# A nanobody against a bacterial plasmid stabilization system protein

Target, plasmid stabilization system protein: MEFHIELTELALEMIGAIKDRREQQGIIHRIQKLKREPLQQGKPLTGDLKGLYSVRAVGQRYRVVYQVKSEKIIVVVVGVGRRKEGDKKDVYTLLKKLLERPDG

Starting nanobody, numbered sequentially along the chain: QVQLQESGGGLVQAGGSLRLSCTTSGFTFSIYVMSWFRQAPGEEREFVGAIEWSGGTTDYADSVKGRFTISRDNAKNTFYLQMNSLKTEDTAVYYCAKTNRITDVSDSSFYNYWGQGTQVTVSS

In silico complex, binder last:
Amino acid sequence: MEFHIELTELALEMIGAIKDRREQQGIIHRIQKLKREPLQQGKPLTGDLKGLYSVRAVGQRYRVVYQVKSEKIIVVVVGVGRRKEGDKKDVYTLLKKLLERPDG
Amino acid sequence: QVQLQESGGGLVQAGGSLRLSCTTSGFTFSIYVMSWFRQAPGEEREFVGAIEWSGGTTDYADSVKGRFTISRDNAKNTFYLQMNSLKTEDTAVYYCAKTNRITDVSDSSFYNYWGQGTQVTVSS
């Protein structure tokens, strides 16, 4: 069973901010693999990001954060960014703030 | 705000050529999967072709394969539809459209941003 893959506007903006085109393409290729068995590829997130999953991209430099809507057979990529634990630019820290915004 | 504006339509004789443009505003990444659709009077919107974000993969409806070419110019935030060997059955309003999906790009129901369209009329 292959899932449809959709990206939020936020996720597209985050990918678009990546200046290295080869890294950007590598992330896009990793996202495309989520069409098959998306729940088995990623690790479930906890806390404020509970209900979302993440996979590594471009080695271990990036995280792709996504939701699986199994009833609709859709993967929604909600964010992409670097993992920098303890840093305010860390992808999970940024997503916690941005996903709580009223317009987004 | 994502906005799409088609231009370049007009009247052309069968066998002729025409180039359509779709000018976009906003981040250029948001147009990675861009498509052209067309709609003749009394018909549903028909997929014409799509260009994926890699720039190297294009997909075309069988009815236009070999005659139409989609390309893009990232510096101008503009996508193009080059139409060659035009036939009277190519007469339609042509729309550019953007989707946040990377699968099933030929299905118009998955497109959430559409231009207003540009008329192409091919006379015999």

All structures and binding outcomes here are computed predictions, and none has been measured.

## CDR3 and CDR1

Round 1. Is the nanobody with N100->H and R101->E predicted to bind more strongly than the starting design?

Prediction: No, more weakly, so the start remains the incumbent. In CDR3, N100 hydrogen-bonds to the target's L7 backbone and E9, while R101 forms a salt bridge with target E6. The variant cannot be placed reliably on the target, and neither mutation can be blamed alone.

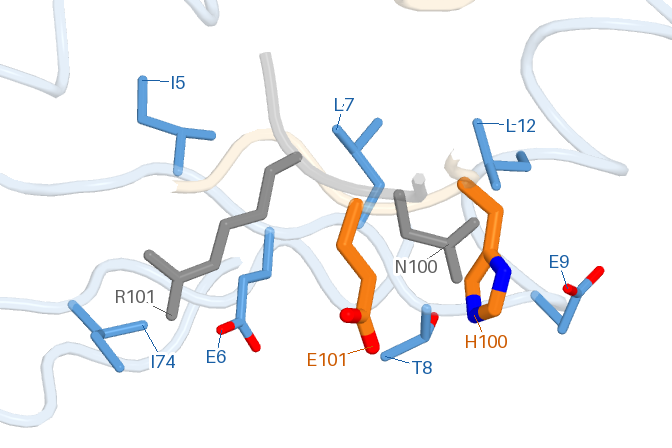
N100->H and R101->E near target E6, L7 and E9, with old side chains gray, new ones orange and target residues blue. In every panel, a dashed line is a polar contact in that particular model; the text counts only contacts that most of the models share.

Round 2. Do R101->N and F110->S undermine what the incumbent does well?

Prediction: No, the variant keeps pace. Asparagine gives up the salt bridge and only brushes target H4, I5 and E6, while binder position 110 has no stable contact before or after. The bridge appears dispensable, but neither mutation is kept.

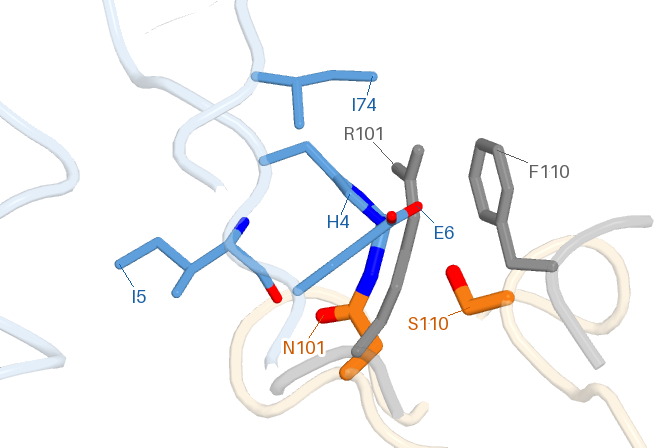
R101->N and F110->S beside target H4, I5, E6 and I74.

Round 3. Should I31->L with Y113->R be considered a downgrade?

Prediction: No, an upgrade, and both carry forward. In CDR1, leucine grazes target L12, G16 and Q24, where isoleucine made no lasting contact. Binder position 113 stays out of contact. Such light touches do not clearly explain the gain.

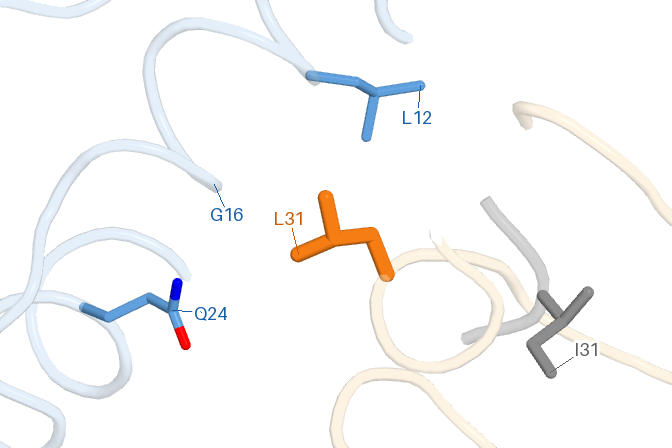
I31->L near target L12, G16 and Q24, with the old binder overlaid on the new pose.

Round 4. Would R101->N and T103->V make the binder better?

Prediction: Probably not; it looks far worse. The binder's T103 hydrogen-bonds to the backbone of target I5, and the variant has no dependable pose. Valine is similar in size but lacks a hydroxyl. Since R101->N was tolerated in round 2, losing that hydroxyl is the likelier cause.

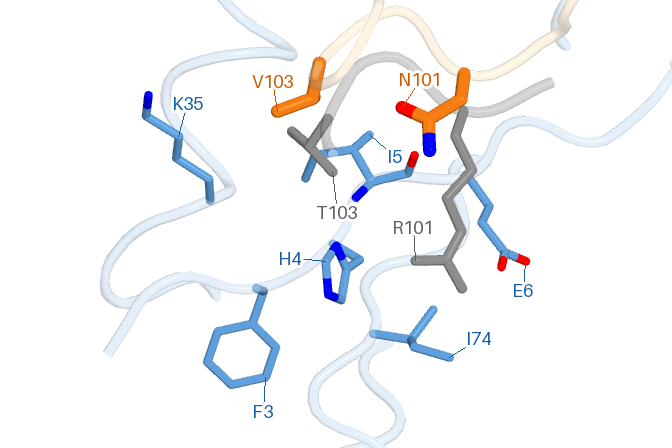
T103->V and R101->N beside target H4, I5 and E6.

Round 5. Is the variant with R101->A and V105->I expected to hold the target more tightly?

Prediction: Seemingly yes, by a wide margin, and it becomes the incumbent. Alanine loses the bridge to target E6, and binder position 105 makes no lasting contact either way. Elsewhere, binder I102 gains packing against target L7 and I31, and binder K98 bridges to target E9, although binder D104 stops packing against target H4. The pair may let CDR3 settle more snugly.

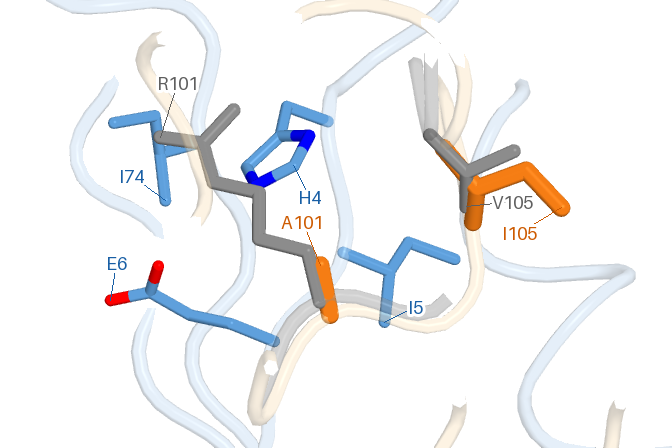
R101->A and V105->I near target H4, I5, E6 and I74.

## Around the target's strand and neighboring helix

Round 6. Is the variant with G55->Y and N100->H a stronger predicted binder than the incumbent?

Prediction: No, far weaker. G55 in CDR2 has no stable contact, whereas binder N100 bonds to target L7 and E9 and rests against L12. No reliable pose emerges, as in round 1, which casts suspicion on the shared histidine.

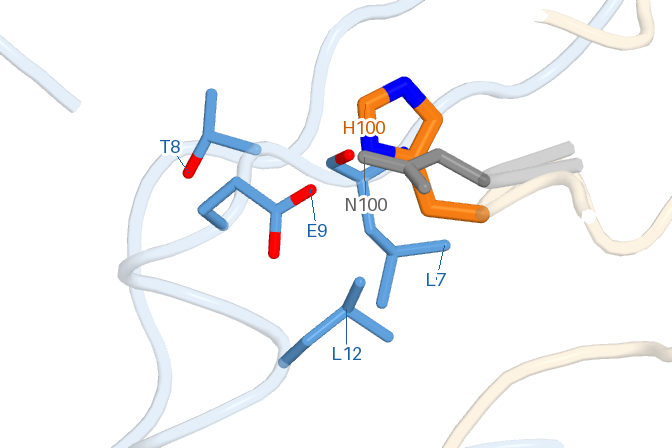
N100->H beside target L7, T8, E9 and L12.

Round 7. Do Y32->R and F110->M undermine the incumbent's fit?

Prediction: Yes, severely. Arginine replaces tyrosine's hydrogen bond to target E9 with a salt bridge and still meets target L12. Methionine keeps the contact that phenylalanine now makes with target H4. Binder T103 loses a backbone hydrogen bond to that histidine, while binder D104 gains packing there. These modest shifts leave the large drop unexplained.

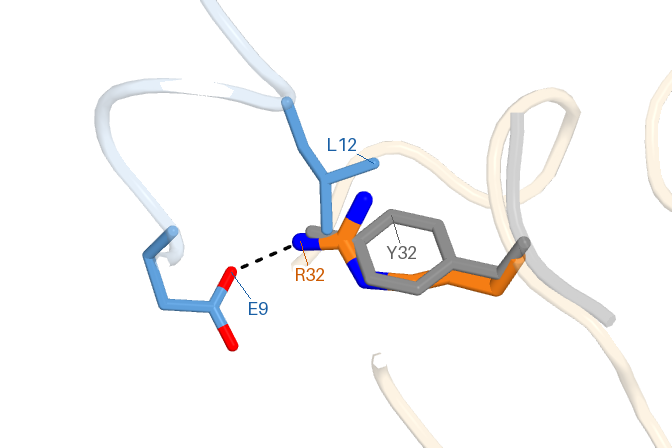
Y32->R beside target E9 and L12.

Round 8. Should N100->F with F110->N count as a downgrade?

Prediction: Yes, a large one. The variant cannot be positioned with confidence. Phenylalanine cannot reproduce asparagine's side-chain hydrogen bonds to target L7 and E9, a plausible cause, though removing the binder's ring beside target H4 may also matter.

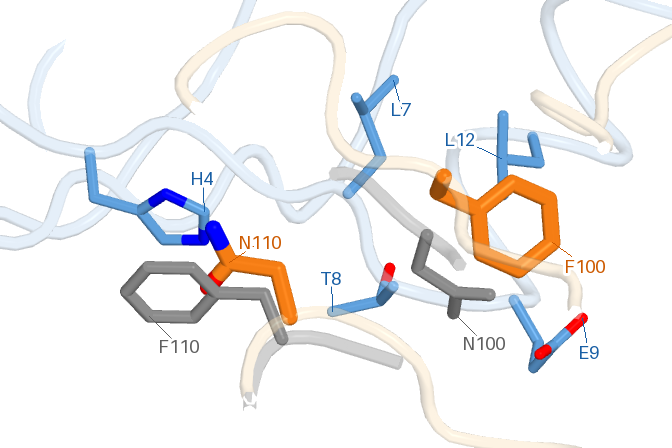
N100->F and F110->N near target H4, L7 and E9, with the variant overlaid on the earlier pose.

Round 9. Would L31->K and F110->W improve the binder?

Prediction: Probably not; it looks worse. Lysine lies against target G16 as leucine did, and tryptophan keeps target H4 while also reaching I74. Binder T103 again loses its backbone bond to target H4, so the extra packing may come at the expense of the loop's fit.

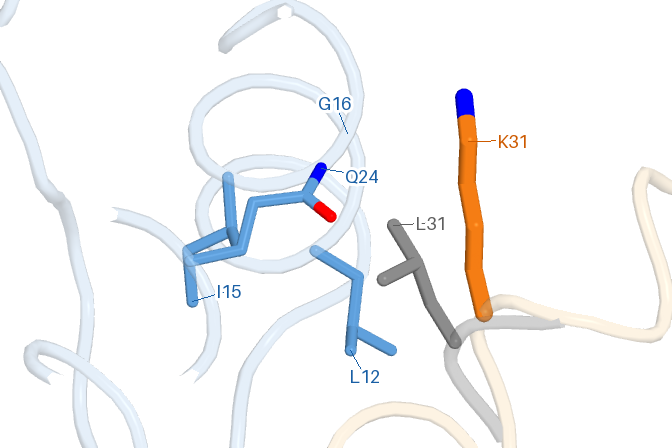
L31->K near target L12, I15, G16 and Q24.

## Around the target's strand and the helix bearing I28

Round 10. Is the variant with I102->S and D104->A expected to grip more tightly?

Prediction: Seemingly not; its modelled grip loosens greatly. Binder I102 pairs backbones with target I5 and nestles among I5, L7, I31 and Q32, while binder D104 hydrogen-bonds to target H4. The variant sits differently, with serine bonding to target Q24 and alanine out of contact. Serine is probably too small and polar for isoleucine's site.

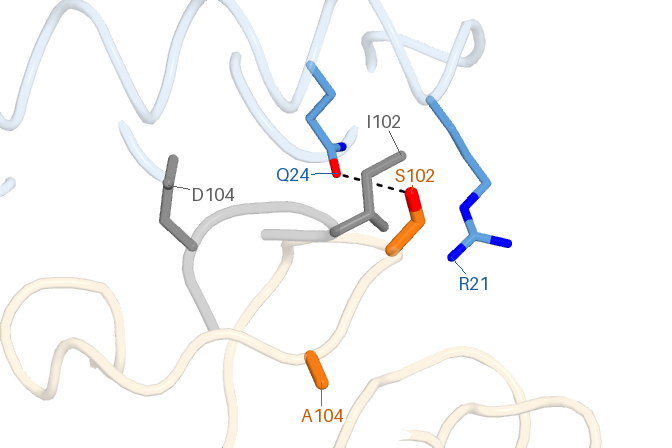
I102->S and D104->A near target R21 and Q24, with the old binder overlaid on the new pose.

Round 11. Do I102->Y and T103->W give a stronger predicted binder?

Prediction: No, a much weaker one. Both original residues fit closely against the target strand around I5, and the variant finds no convincing pose. Two bulky aromatic side chains may crowd that strand and prevent backbone pairing.

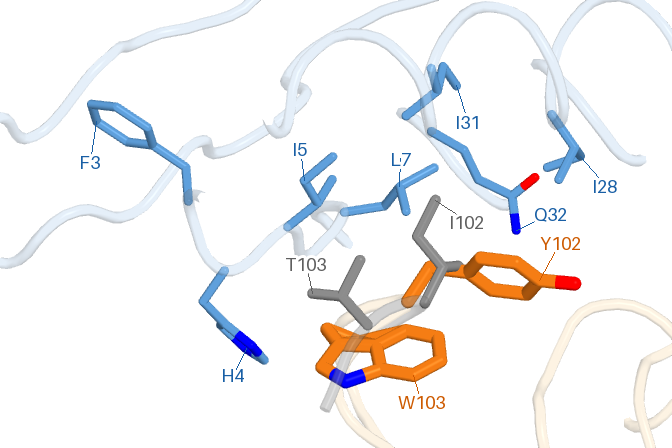
I102->Y and T103->W near target H4, I5, L7 and I31, overlaid on the earlier pose.

Round 12. Do L31->D and W53->Q undermine what the incumbent achieves?

Prediction: Yes, badly. Leucine's contact with target G16 and tryptophan's with target I28 disappear, the pose changes, and neither replacement finds a steady partner. Polar side chains may leave this largely nonpolar patch uncovered.

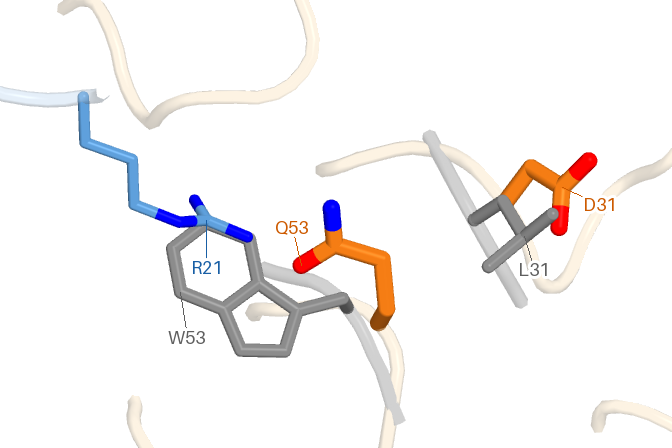
W53->Q and L31->D with target R21, the old binder overlaid on the new pose.

Round 13. Is I102->N with D104->N a step down from the incumbent?

Prediction: Yes, a steep one. No trustworthy pose remains. Asparagine could in principle keep aspartate's hydrogen bond to target H4, so the likelier problem is a polar amide replacing isoleucine among target I5, L7 and I31.

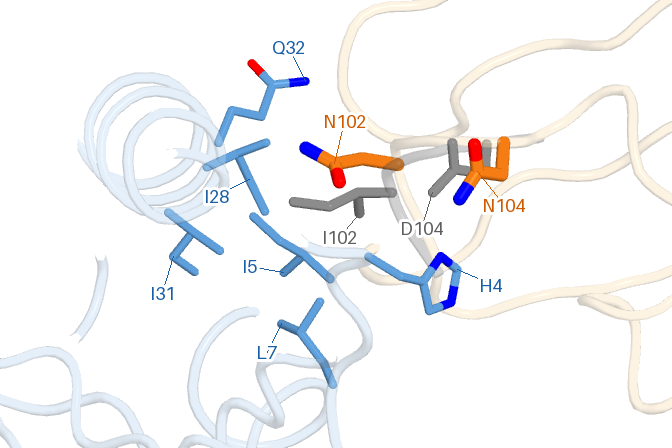
I102->N and D104->N near target H4, I5, L7 and I31, overlaid on the earlier pose.

Round 14. Would W53->N and S54->M make the binder better?

Prediction: Probably, yes, and both join the incumbent. Asparagine only skims target I28, where tryptophan packed. Serine scarcely reached target R21, but methionine spreads across target L12, I15, G16, Q24 and I28 and makes a backbone hydrogen bond with Q25. This coverage seems to outweigh lost contacts from binder L31, K98 and T103 to target G16, E9 and H4, respectively. Unlike in round 12, a nonpolar neighbor takes over from tryptophan.

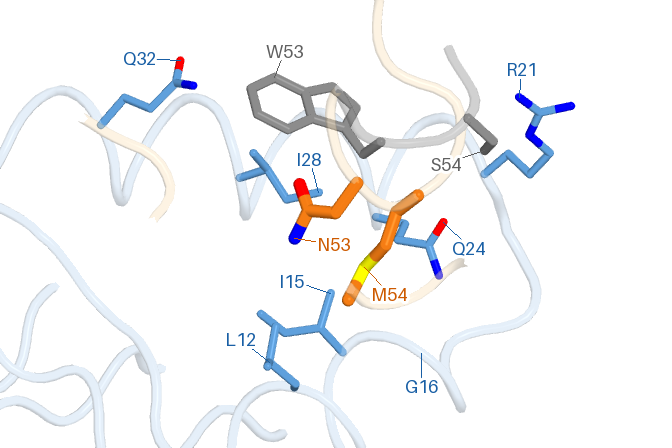
S54->M and W53->N among target L12, I15, G16, Q24 and I28.

## Across the binding loops

Round 15. Is the variant with M54->N and F110->R expected to hold on more tightly?

Prediction: Seemingly not; its modelled grip loosens sharply. Asparagine keeps the backbone bond with target Q25 but loses all of methionine's packing, while arginine still rests against target H4. The lost nonpolar coverage is the more evident explanation.

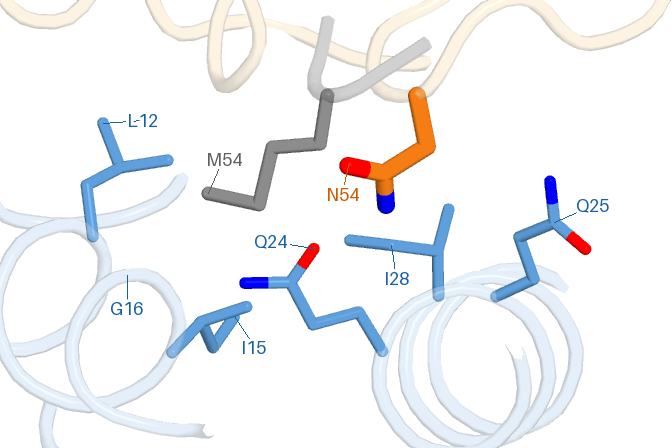
M54->N near target L12, I15, Q25 and I28.

Round 16. Is the variant with M54->N and N100->W predicted to bind more strongly?

Prediction: No, far more weakly. Its placement is uncertain. It removes both the methionine covering the target's helices and the amide bonding to target L7 and E9, and either loss could be costly.

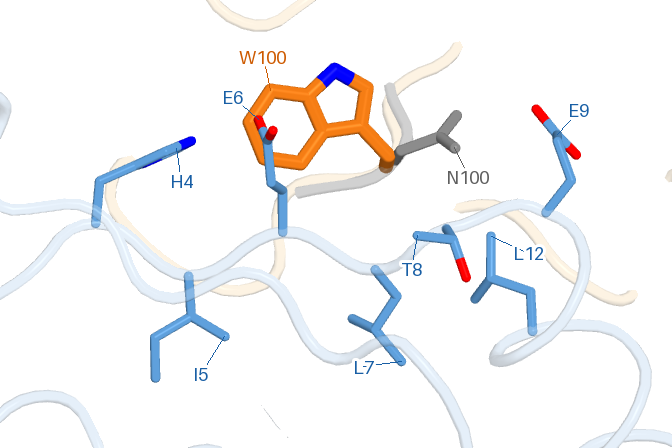
N100->W near target L7, E9 and L12, overlaid on the earlier pose.

Round 17. Do N100->I and D104->G undermine the incumbent's interface?

Prediction: Yes, greatly. Again there is no reliable pose. Isoleucine has no polar side chain for target L7 and E9, and glycine has none for target H4. Lost hydrogen bonds and a floppier loop may both contribute.

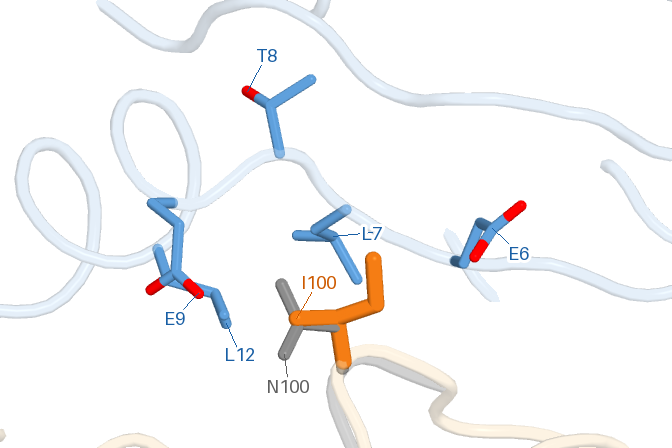
N100->I beside target L7, T8, E9 and L12.

Round 18. Should L31->I with N53->I be considered a downgrade?

Prediction: No, essentially a lateral move, and the incumbent stays. Binder position 31 shifts its packing from target E13 to L12, and binder I53 firms up contact with target I28. Binder M54 gains a backbone bond with target R21, but binder I102 loses contact with target Q32. The changes may cancel out.

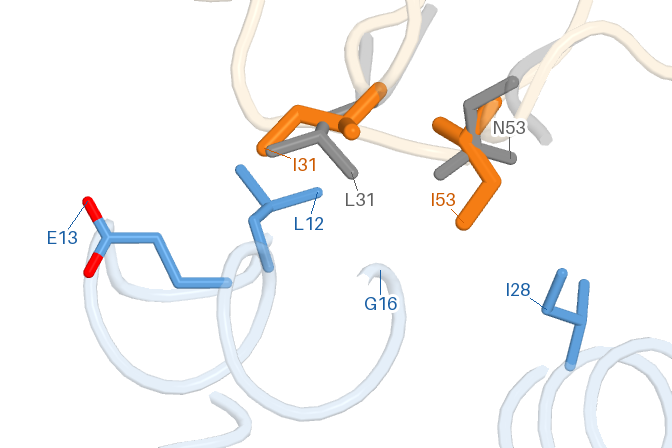
L31->I and N53->I near target L12, E13, G16 and I28.

## The whole interface

The best design comes from round 14 and is predicted to bind far better than the start. It carries I31->L, W53->N, S54->M, R101->A, V105->I and Y113->R.

Final nanobody: QVQLQESGGGLVQAGGSLRLSCTTSGFTFSLYVMSWFRQAPGEEREFVGAIENMGGTTDYADSVKGRFTISRDNAKNTFYLQMNSLKTEDTAVYYCAKTNAITDISDSSFYNRWGQGTQVTVSS

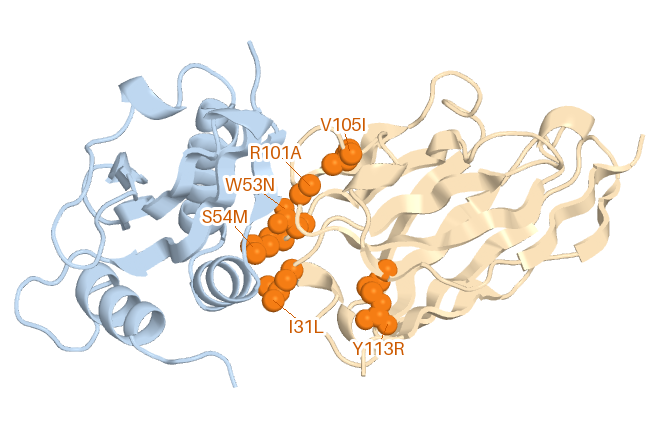
The final complex, with the target pale blue, the binder pale orange and side chains that differ from the start as orange spheres.

Because mutations came in pairs, preferences at single positions are inferences. The predictions favor a CDR3 that pairs backbones with target I5 and L7. On the binder, that suggests a compact amide at 100, a branched nonpolar side chain at 102 and a small hydroxyl-bearing one at 103. Binder D104 and F110 meet target H4, and binder Y32 meets target E9 and L12. Binder position 101 can be small and needs no salt bridge.

Against the target's helices, the predictions favor a long, flexible, nonpolar side chain at binder position 54; with methionine there, position 53 appears to accept asparagine or isoleucine. They disfavor bulky or nonpolar replacements for binder N100, polar or aromatic ones for I102, and changes that leave the patch around target I28 uncovered.